User: The only cysteine in my target, a DUF3077 domain-containing protein from Gammaproteobacteria, sits on a helix facing a designed antibody Fv. What surrounds it at the interface?

Target: MLKIVPDPPSPQDHAHFLEDTLVRALEYAFCALTVANQAVQLKPRSPGAILMLAAAHEMEAVRTLLESALAQVQHSAQTPSEPPTLH

Starting Fv: VH: QVQLVQSGAEVKKPGSSVKVSCKASGGGFNYLFTHWVRQAPGQGLEWIGRILPRYNVINYNQKFKGRATITADKSTSTAYMELSSLRSEDTAVYYCARHALPLASIMAYWGQGTLVTVSS VL: QIQLTQSPSSLSASVGDRVTITCSASSSVGEIYWYQQKPGKAPKAWIYYTDELASGVPSRFSGSGSGTDYTLTISSLQPEDFATYYCQQDSSYPYTFGGGTKVEIK

Folding the sequences together gives this model.
Amino acid sequence: MLKIVPDPPSPQDHAHFLEDTLVRALEYAFCALTVANQAVQLKPRSPGAILMLAAAHEMEAVRTLLESALAQVQHSAQTPSEPPTLH
Amino acid sequence: QVQLVQSGAEVKKPGSSVKVSCKASGGGFNYLFTHWVRQAPGQGLEWIGRILPRYNVINYNQKFKGRATITADKSTSTAYMELSSLRSEDTAVYYCARHALPLASIMAYWGQGTLVTVSS
Amino acid sequence: QIQLTQSPSSLSASVGDRVTITCSASSSVGEIYWYQQKPGKAPKAWIYYTDELASGVPSRFSGSGSGTDYTLTISSLQPEDFATYYCQQDSSYPYTFGGGTKVEIK
């Protein structure tokens, strides 16, 4: 089933919306890594565990890219001199 | 088990500031949102804001913008909420609350509350 | 901001009664969360994602709804259910709570 989701309405809302989206993506990545690690522990030396560790490695790379993107969004939303308050 | 232990009750004069602490135990502090919620005597609940300590993501209710400052100390697993320019209508019990899991949106764990009384 | 209107603001009912509490949002929300609060205590998470009971919540509680209209139902009221119940939305900032529904046992 296809849904259409409205875009954020204003430029000020873009930074807040993008930060929330990136945080959500990081939460998904955290949960995926947790599940992957639990699956490995069920049969640690199996062929399935090896494949799961490879998938976890790629997800860690995704997490790193998301963290970089989040830092960029946080930096661009503020002046460089003070701890930010981002809305 | 997760526990949130808050600092003690405070009596403040109008125009001053208060800083309430919330120490978490049981792990997860850096990766989970901590929220601040207040409740005036005989009234309902009002969301002040939240912090995700790992990434320093902070969101405020616009009503408190400029007066509330939410921070966290990752080394002590302690969140703080400072409210400045206090008025009598800021008299309330201030709660910290935390998610149980990432992606969960419910405030599953609550501190015992900190009564802040603002009177002249 | 999204306003949540709870109805009734208070009610009094007998043990064994079916109780329904409503939460109406000023605009569509994705999910509603419910909290139980007893006098002098912090709120407790009660129902999340509209209809999923928190751990330890008795099966006589249920939640339902979508869009703007949500309910919390107690199928057979018990003395320990005396409390104030709050709904909450997280679909838009600021996060908001309903005004509460106080449930008293006759």

Reply: Target C31 and nearby E27 meet heavy-chain P102 and L103 in CDR-H3. Heavy-chain F33 in CDR-H1 and L52 and V57 in CDR-H2 surround target V23. Target D20 pairs with heavy-chain R50 and hydrogen-bonds to light-chain Y93 in CDR-L3. Numbering is sequential along each chain. All structures and binding effects here are computed, not measured.

User: The first candidate changes CDR-H1, where heavy-chain G28 has no stable contact and Y31 rests on target F30. Does G28->L/Y31->Q sacrifice binding strength?

Reply: No, predicted strength improves, and this becomes the baseline. The pose shifts, and both new residues meet target F30. Leucine plausibly adds nonpolar cover for that ring, though neither mutation is tested alone.

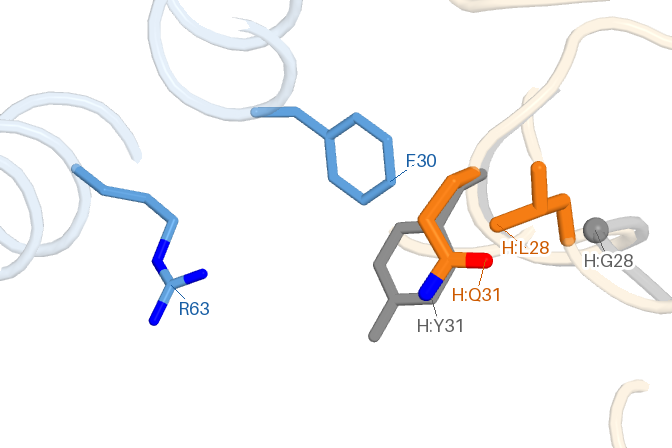
Heavy-chain G28->L/Y31->Q near target F30 and R63, with old side chains gray, new ones orange and target residues blue. Here and below, any dashes link polar atoms that lie close in one sampled model; only those that persist from model to model count as bonds in the text.

User: Heavy-chain N59 in CDR-H2 grazes target H16 and E19, while heavy-chain L103 lies against target E27, Y28 and C31. Tell me whether N59->T/L103->G affects binding.

Reply: It seems to: predicted binding weakens sharply, and no reliable pose emerges. Glycine probably leaves a gap where leucine covers the helix.

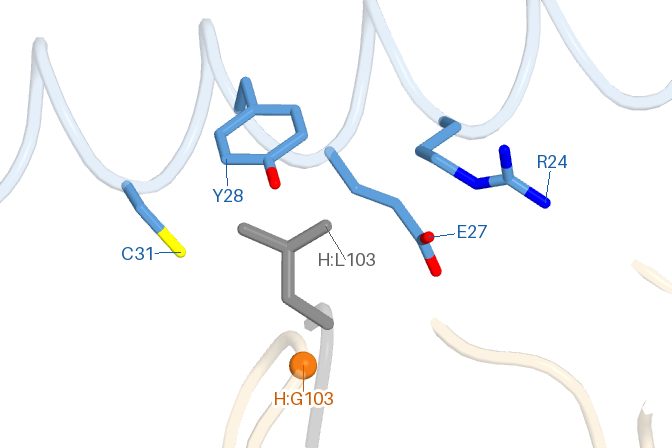
Heavy-chain L103->G overlaid on the baseline pose, with target R24, E27, Y28 and C31.

User: Heavy-chain Q31 touches target F30, heavy-chain R54 salt-bridges target E67 near the like-charged R63, and heavy-chain N56 brushes target Q74. Is it true that Q31->V/R54->K/N56->S would leave binding unaffected?

Reply: No, predicted binding would drop steeply, with no dependable pose. Lysine keeps the charge but may lack the reach for target E67; either other mutation could also be responsible.

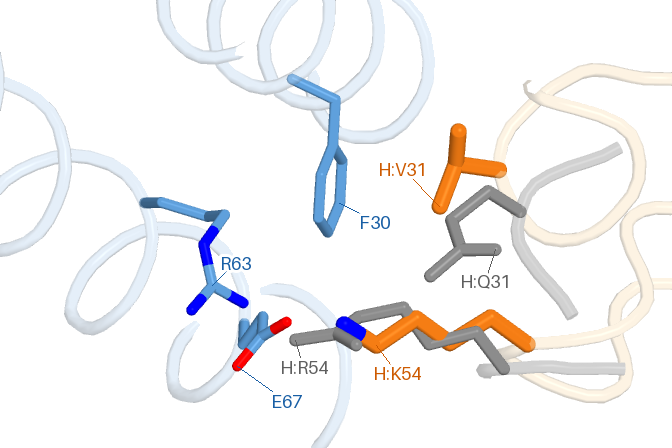
Heavy-chain Q31->V/R54->K with target F30, R63 and E67.

User: Heavy-chain L52 and N59 skim target V23 and H16/E19 respectively, and light-chain Y93 contacts target H16 and D20. Can you tell me whether heavy-chain L52->E/N59->D with light-chain Y93->N improves or worsens binding?

Reply: It greatly worsens predicted binding, leaving the placement uncertain. Target E19 and D20 may repel the new carboxylates, and asparagine lacks tyrosine's broad ring.

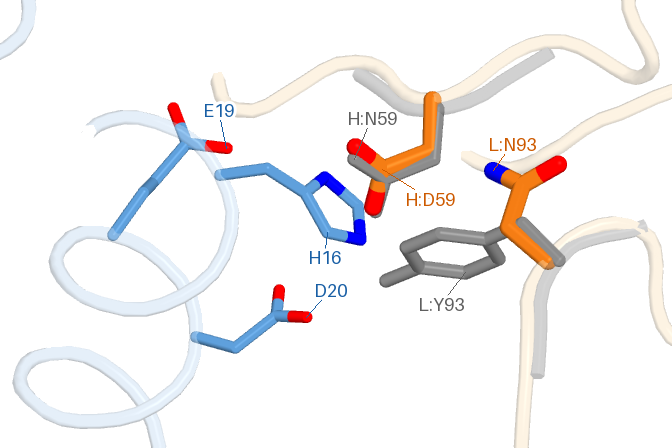
Light-chain Y93->N and heavy-chain N59->D overlaid on the baseline pose, with target H16, E19 and D20.

User: Heavy-chain L28 covers target F30, and heavy-chain L103 covers target E27, Y28 and C31. Does L28->I/L103->G sacrifice binding strength?

Reply: Yes, much predicted strength is lost, along with any reliable pose. Both candidates containing heavy-chain L103->G fare badly, which implicates it without isolating it.

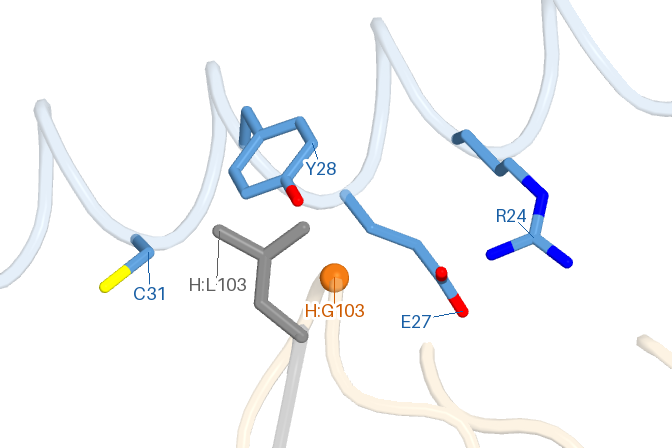
Heavy-chain L103->G with target R24, E27, Y28 and C31.

User: Heavy-chain Y55 in CDR-H2 nestles against target L26, E67 and L70, with a hydrogen bond to E67 and a backbone hydrogen bond with Q74. Heavy-chain L28 and L52 touch target F30 and, lightly, V23. Tell me whether L28->F/L52->H/Y55->M affects binding.

Reply: It seems to: modelled binding is far weaker, and the pose is unresolved. Methionine cannot replace tyrosine's ring or hydroxyl, though the other mutations may contribute.

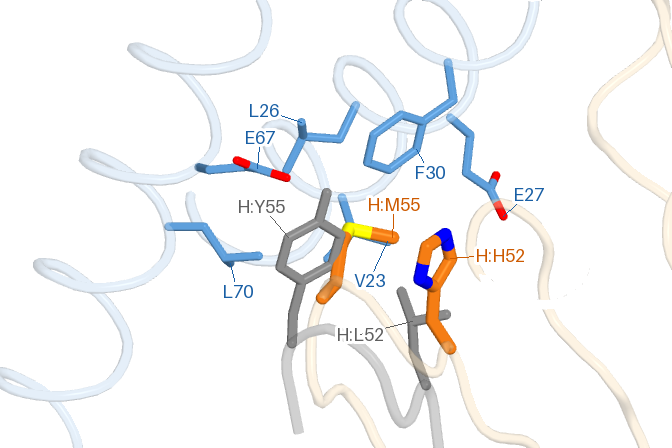
Heavy-chain L52->H/Y55->M with target V23, L26, E27, F30, E67 and L70.

User: Heavy-chain L28, F33 and L103 meet target F30, V23 and the E27/Y28/C31 patch respectively. Is it true that L28->M/F33->Y/L103->F would leave binding unaffected?

Reply: No, binding is predicted to drop. In a shifted pose, heavy-chain M28 and Y33 keep their partners, but heavy-chain F103 retains only target Y28, and heavy-chain V57 loses target L70. A rigid ring may fit this patch less well than leucine.

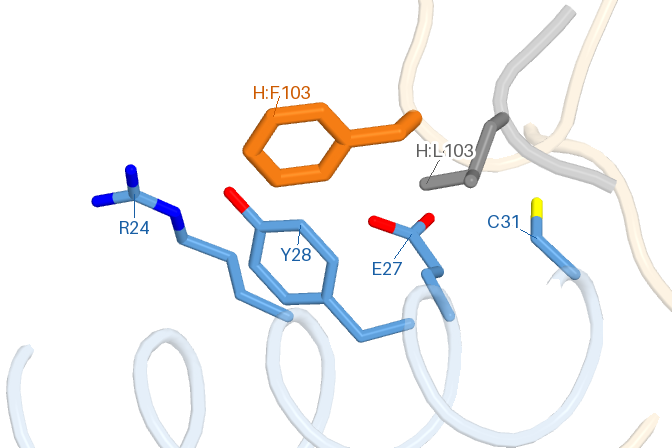
Heavy-chain L103->F with target R24, E27, Y28 and C31.

User: Heavy-chain L101 and A104 in CDR-H3 make no consistent target contact. Can you tell me whether L101->Q/A104->L improves or worsens binding?

Reply: It improves predicted binding, and both mutations join the baseline. Neither new residue has a stable target partner, so contacts don't explain the gain.

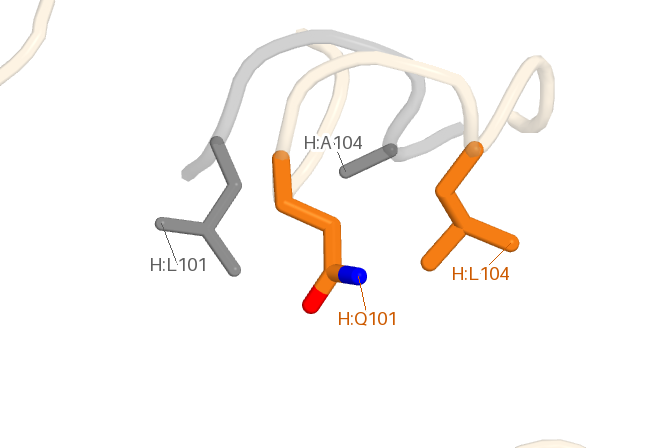
Heavy-chain L101->Q/A104->L, with no target residue close enough to draw.

User: Heavy-chain Y55 engages target L26, E67, L70 and Q74, while light-chain Y93 engages target H16 and D20. Does Y55->R/Y93->V sacrifice binding strength?

Reply: Yes, predicted strength falls severely, with no trustworthy pose. Arginine might pair with target E67, but that apparently cannot offset losing both tyrosines.

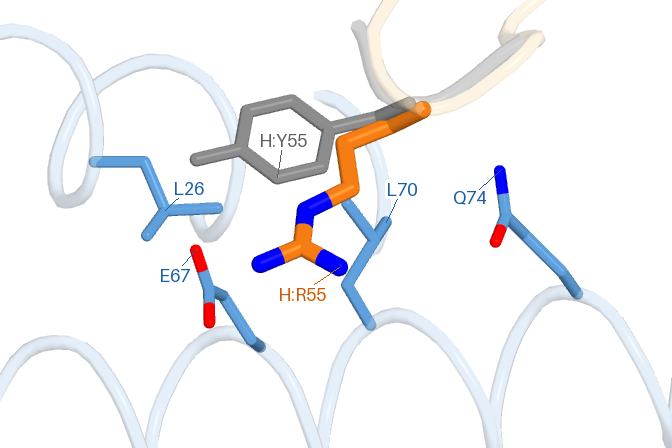
Heavy-chain Y55->R overlaid on the baseline pose, with target L26, E67, L70 and Q74.

User: Heavy-chain L28 leans on target F30, and heavy-chain Y55 on target L26, E67 and L70. Tell me whether L28->E/Y55->L affects binding.

Reply: It seems to: computed binding weakens greatly, and no clear pose forms. Glutamate probably suits the nonpolar ring poorly, while leucine's side chain cannot hydrogen-bond to target E67.

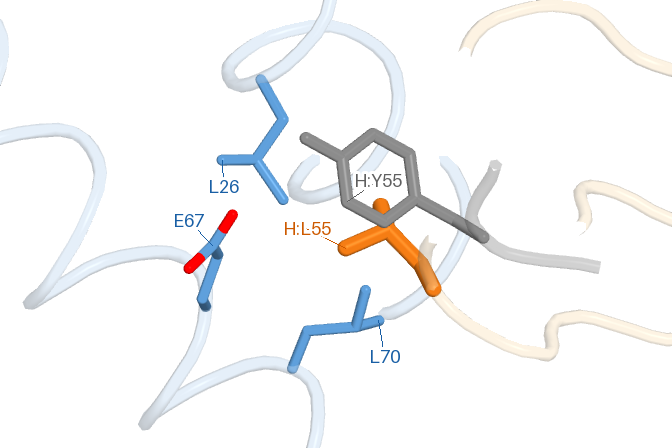
Heavy-chain Y55->L with target L26, E67 and L70.

User: Heavy-chain P102 fits against target E27, F30 and C31, and heavy-chain Y55 bonds to target E67. Is it true that Y55->M/P102->Y would leave binding unaffected?

Reply: No, predicted binding would plunge, leaving no credible pose. Replacing proline could loosen or crowd CDR-H3, but losing heavy-chain Y55 might suffice.

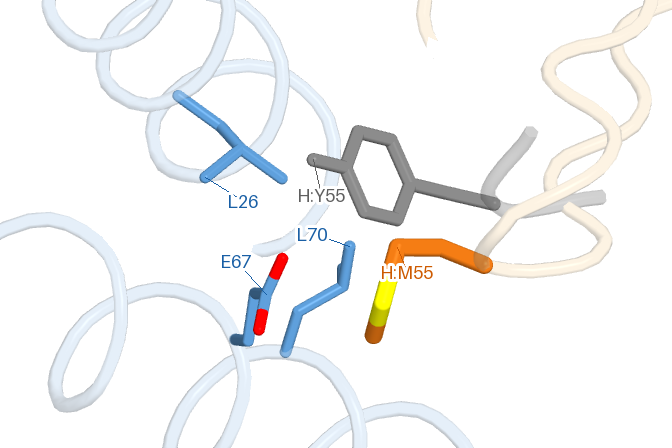
Heavy-chain Y55->M with target L26, E67 and L70.

User: In this baseline, heavy-chain N59 hydrogen-bonds to target E19, while light-chain E31 in CDR-L1 and L53 in CDR-L2 lack stable contacts. Can you tell me whether heavy-chain N59->K with light-chain E31->Y/L53->F improves or worsens binding?

Reply: It improves predicted binding, and all three enter the baseline. The pose shifts: light-chain Y31 rests on target P9, heavy-chain K59 only grazes target F17 and D20, and light-chain F53 remains unengaged. Heavy-chain Q101 now touches target L2 and hydrogen-bonds to the target K3 backbone, and heavy-chain L103 gains a backbone hydrogen bond with target E27. Light-chain Y93 loses target H16. A better hold on the target's N-terminal loop may explain the gain, though no single mutation can be credited.

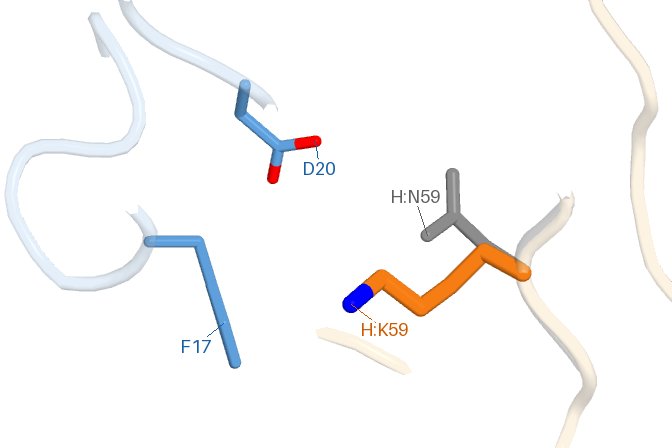
Heavy-chain N59->K with target F17 and D20, the old binder overlaid on the new pose.

User: Light-chain Y31 touches target P9, and light-chain Y93 touches target F17 and hydrogen-bonds to target D20. Does Y31->R/Y93->I sacrifice binding strength?

Reply: Yes, predicted strength is sacrificed. As the pose moves, light-chain R31 salt-bridges target D7, and heavy-chain K59 replaces R50 in pairing with target D20. However, light-chain I93 finds no stable partner, light-chain Y49 loses target P9, and heavy-chain V57 loses target L70. The new charge pairs apparently don't repay the lost packing.

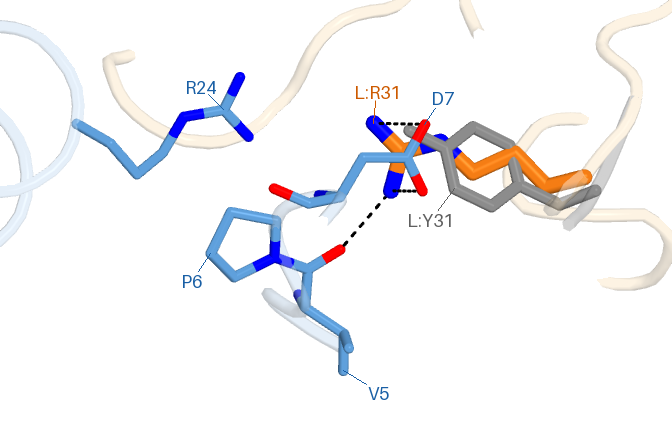
Light-chain Y31->R with target V5, P6, D7 and R24, the old binder overlaid on the new pose.

User: Light-chain Y49 in CDR-L2 lies on target P8 and P9, and heavy-chain Y55 on target L26, E67 and L70. Tell me whether Y49->I/Y55->V affects binding.

Reply: It seems to: predicted binding weakens drastically, without a settled pose. Branched aliphatic side chains probably cannot reproduce the flat surfaces these rings offer.

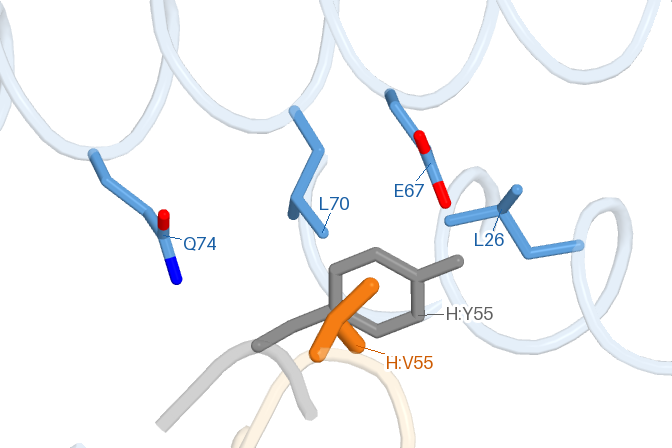
Heavy-chain Y55->V with target L26, E67, L70 and Q74.

User: Heavy-chain F33 touches target V23, and heavy-chain R54 pairs with target E67. Is it true that F33->Y/R54->G would leave binding unaffected?

Reply: No, modelled binding would drop sharply, with the pose uncertain. An earlier candidate with heavy-chain Y33 keeps its contact with target V23, so suspicion leans toward the missing salt bridge.

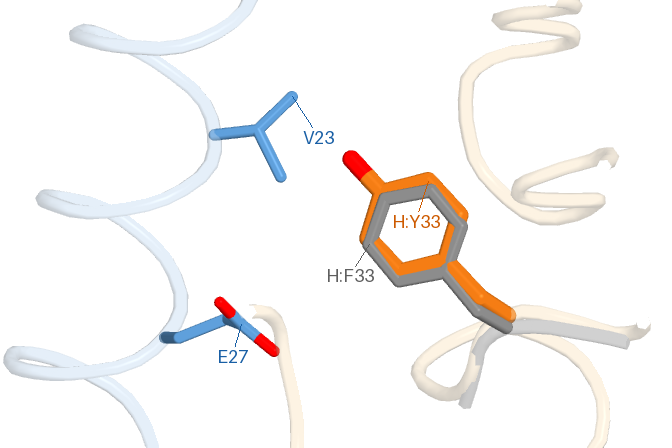
Heavy-chain F33->Y overlaid on the baseline pose, with target V23 and E27.

User: Heavy-chain Q101 holds target L2 and K3, and heavy-chain L103 holds target E27, Y28 and C31. Can you tell me whether Q101->H/L103->P improves or worsens binding?

Reply: It greatly worsens predicted binding. In a rearranged pose, heavy-chain H101 meets target C31 and T34, while heavy-chain P103 has no lasting contact. Heavy-chain L32 and F33 gain contacts, but heavy-chain P102 leaves target E27 and F30, and heavy-chain Y55 loses its bond with target Q74. Consecutive prolines may distort CDR-H3.

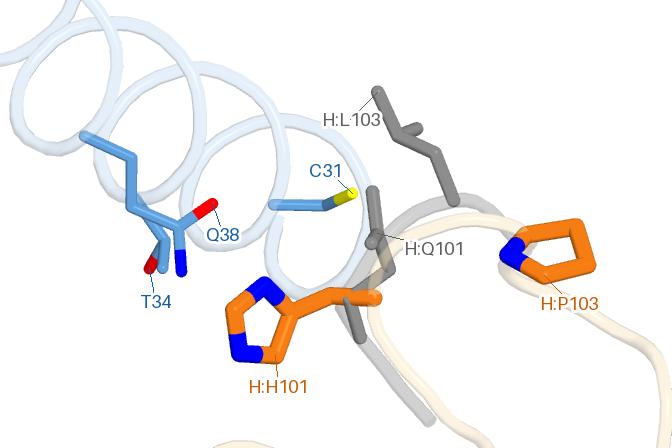
Heavy-chain Q101->H/L103->P with target C31, T34 and Q38, the old binder overlaid on the new pose.

User: Heavy-chain F33 sits on target V23, and heavy-chain K59 brushes target F17 and D20. Does F33->V/K59->M sacrifice binding strength?

Reply: Yes, a large loss is predicted, with no dependable pose. Valine may be too short to reach target V23, and methionine removes a positive charge beside an acidic patch.

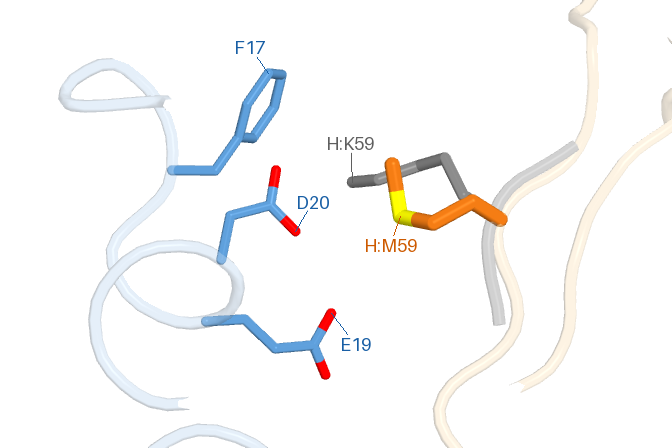
Heavy-chain K59->M overlaid on the baseline pose, with target F17, E19 and D20.

User: Which design comes out best?

Reply: The one combining heavy-chain G28->L/Y31->Q/N59->K/L101->Q/A104->L with light-chain E31->Y/L53->F. It is predicted to bind far better than the start, with moderate confidence in its interface.

Its sequence: VH: QVQLVQSGAEVKKPGSSVKVSCKASGGLFNQLFTHWVRQAPGQGLEWIGRILPRYNVIKYNQKFKGRATITADKSTSTAYMELSSLRSEDTAVYYCARHAQPLLSIMAYWGQGTLVTVSS VL: QIQLTQSPSSLSASVGDRVTITCSASSSVGYIYWYQQKPGKAPKAWIYYTDEFASGVPSRFSGSGSGTDYTLTISSLQPEDFATYYCQQDSSYPYTFGGGTKVEIK

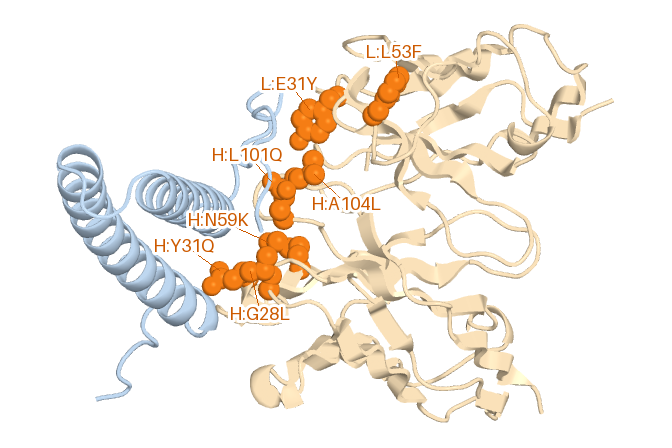
The final complex, with the target pale blue, the binder pale orange and side chains that differ from the start as orange spheres.

User: What does this target want from a binder?

Reply: On the helices, the predictions favor snug packing: heavy-chain L28 and Q31 around target F30; nonpolar heavy-chain F33, L52 and V57 around target V23; and compact heavy-chain P102 and L103 over target E27 and C31.

They favor a tyrosine and an arginine at each of two acidic sites: heavy-chain Y55 and R54 at target E67, and light-chain Y93 and heavy-chain R50 at target D20. Along the N-terminal loop, they favor the rings of light-chain Y31 and Y49 against the target's prolines, with polar heavy-chain Q101 at the target K3 backbone and light-chain S91 at target Q12.

Because the mutations come in groups, these preferences are inferences. The predictions argue against replacing the interface tyrosines, removing heavy-chain R54, putting glycine, proline or phenylalanine at heavy-chain 103, and adding negative charge near target E19 and D20.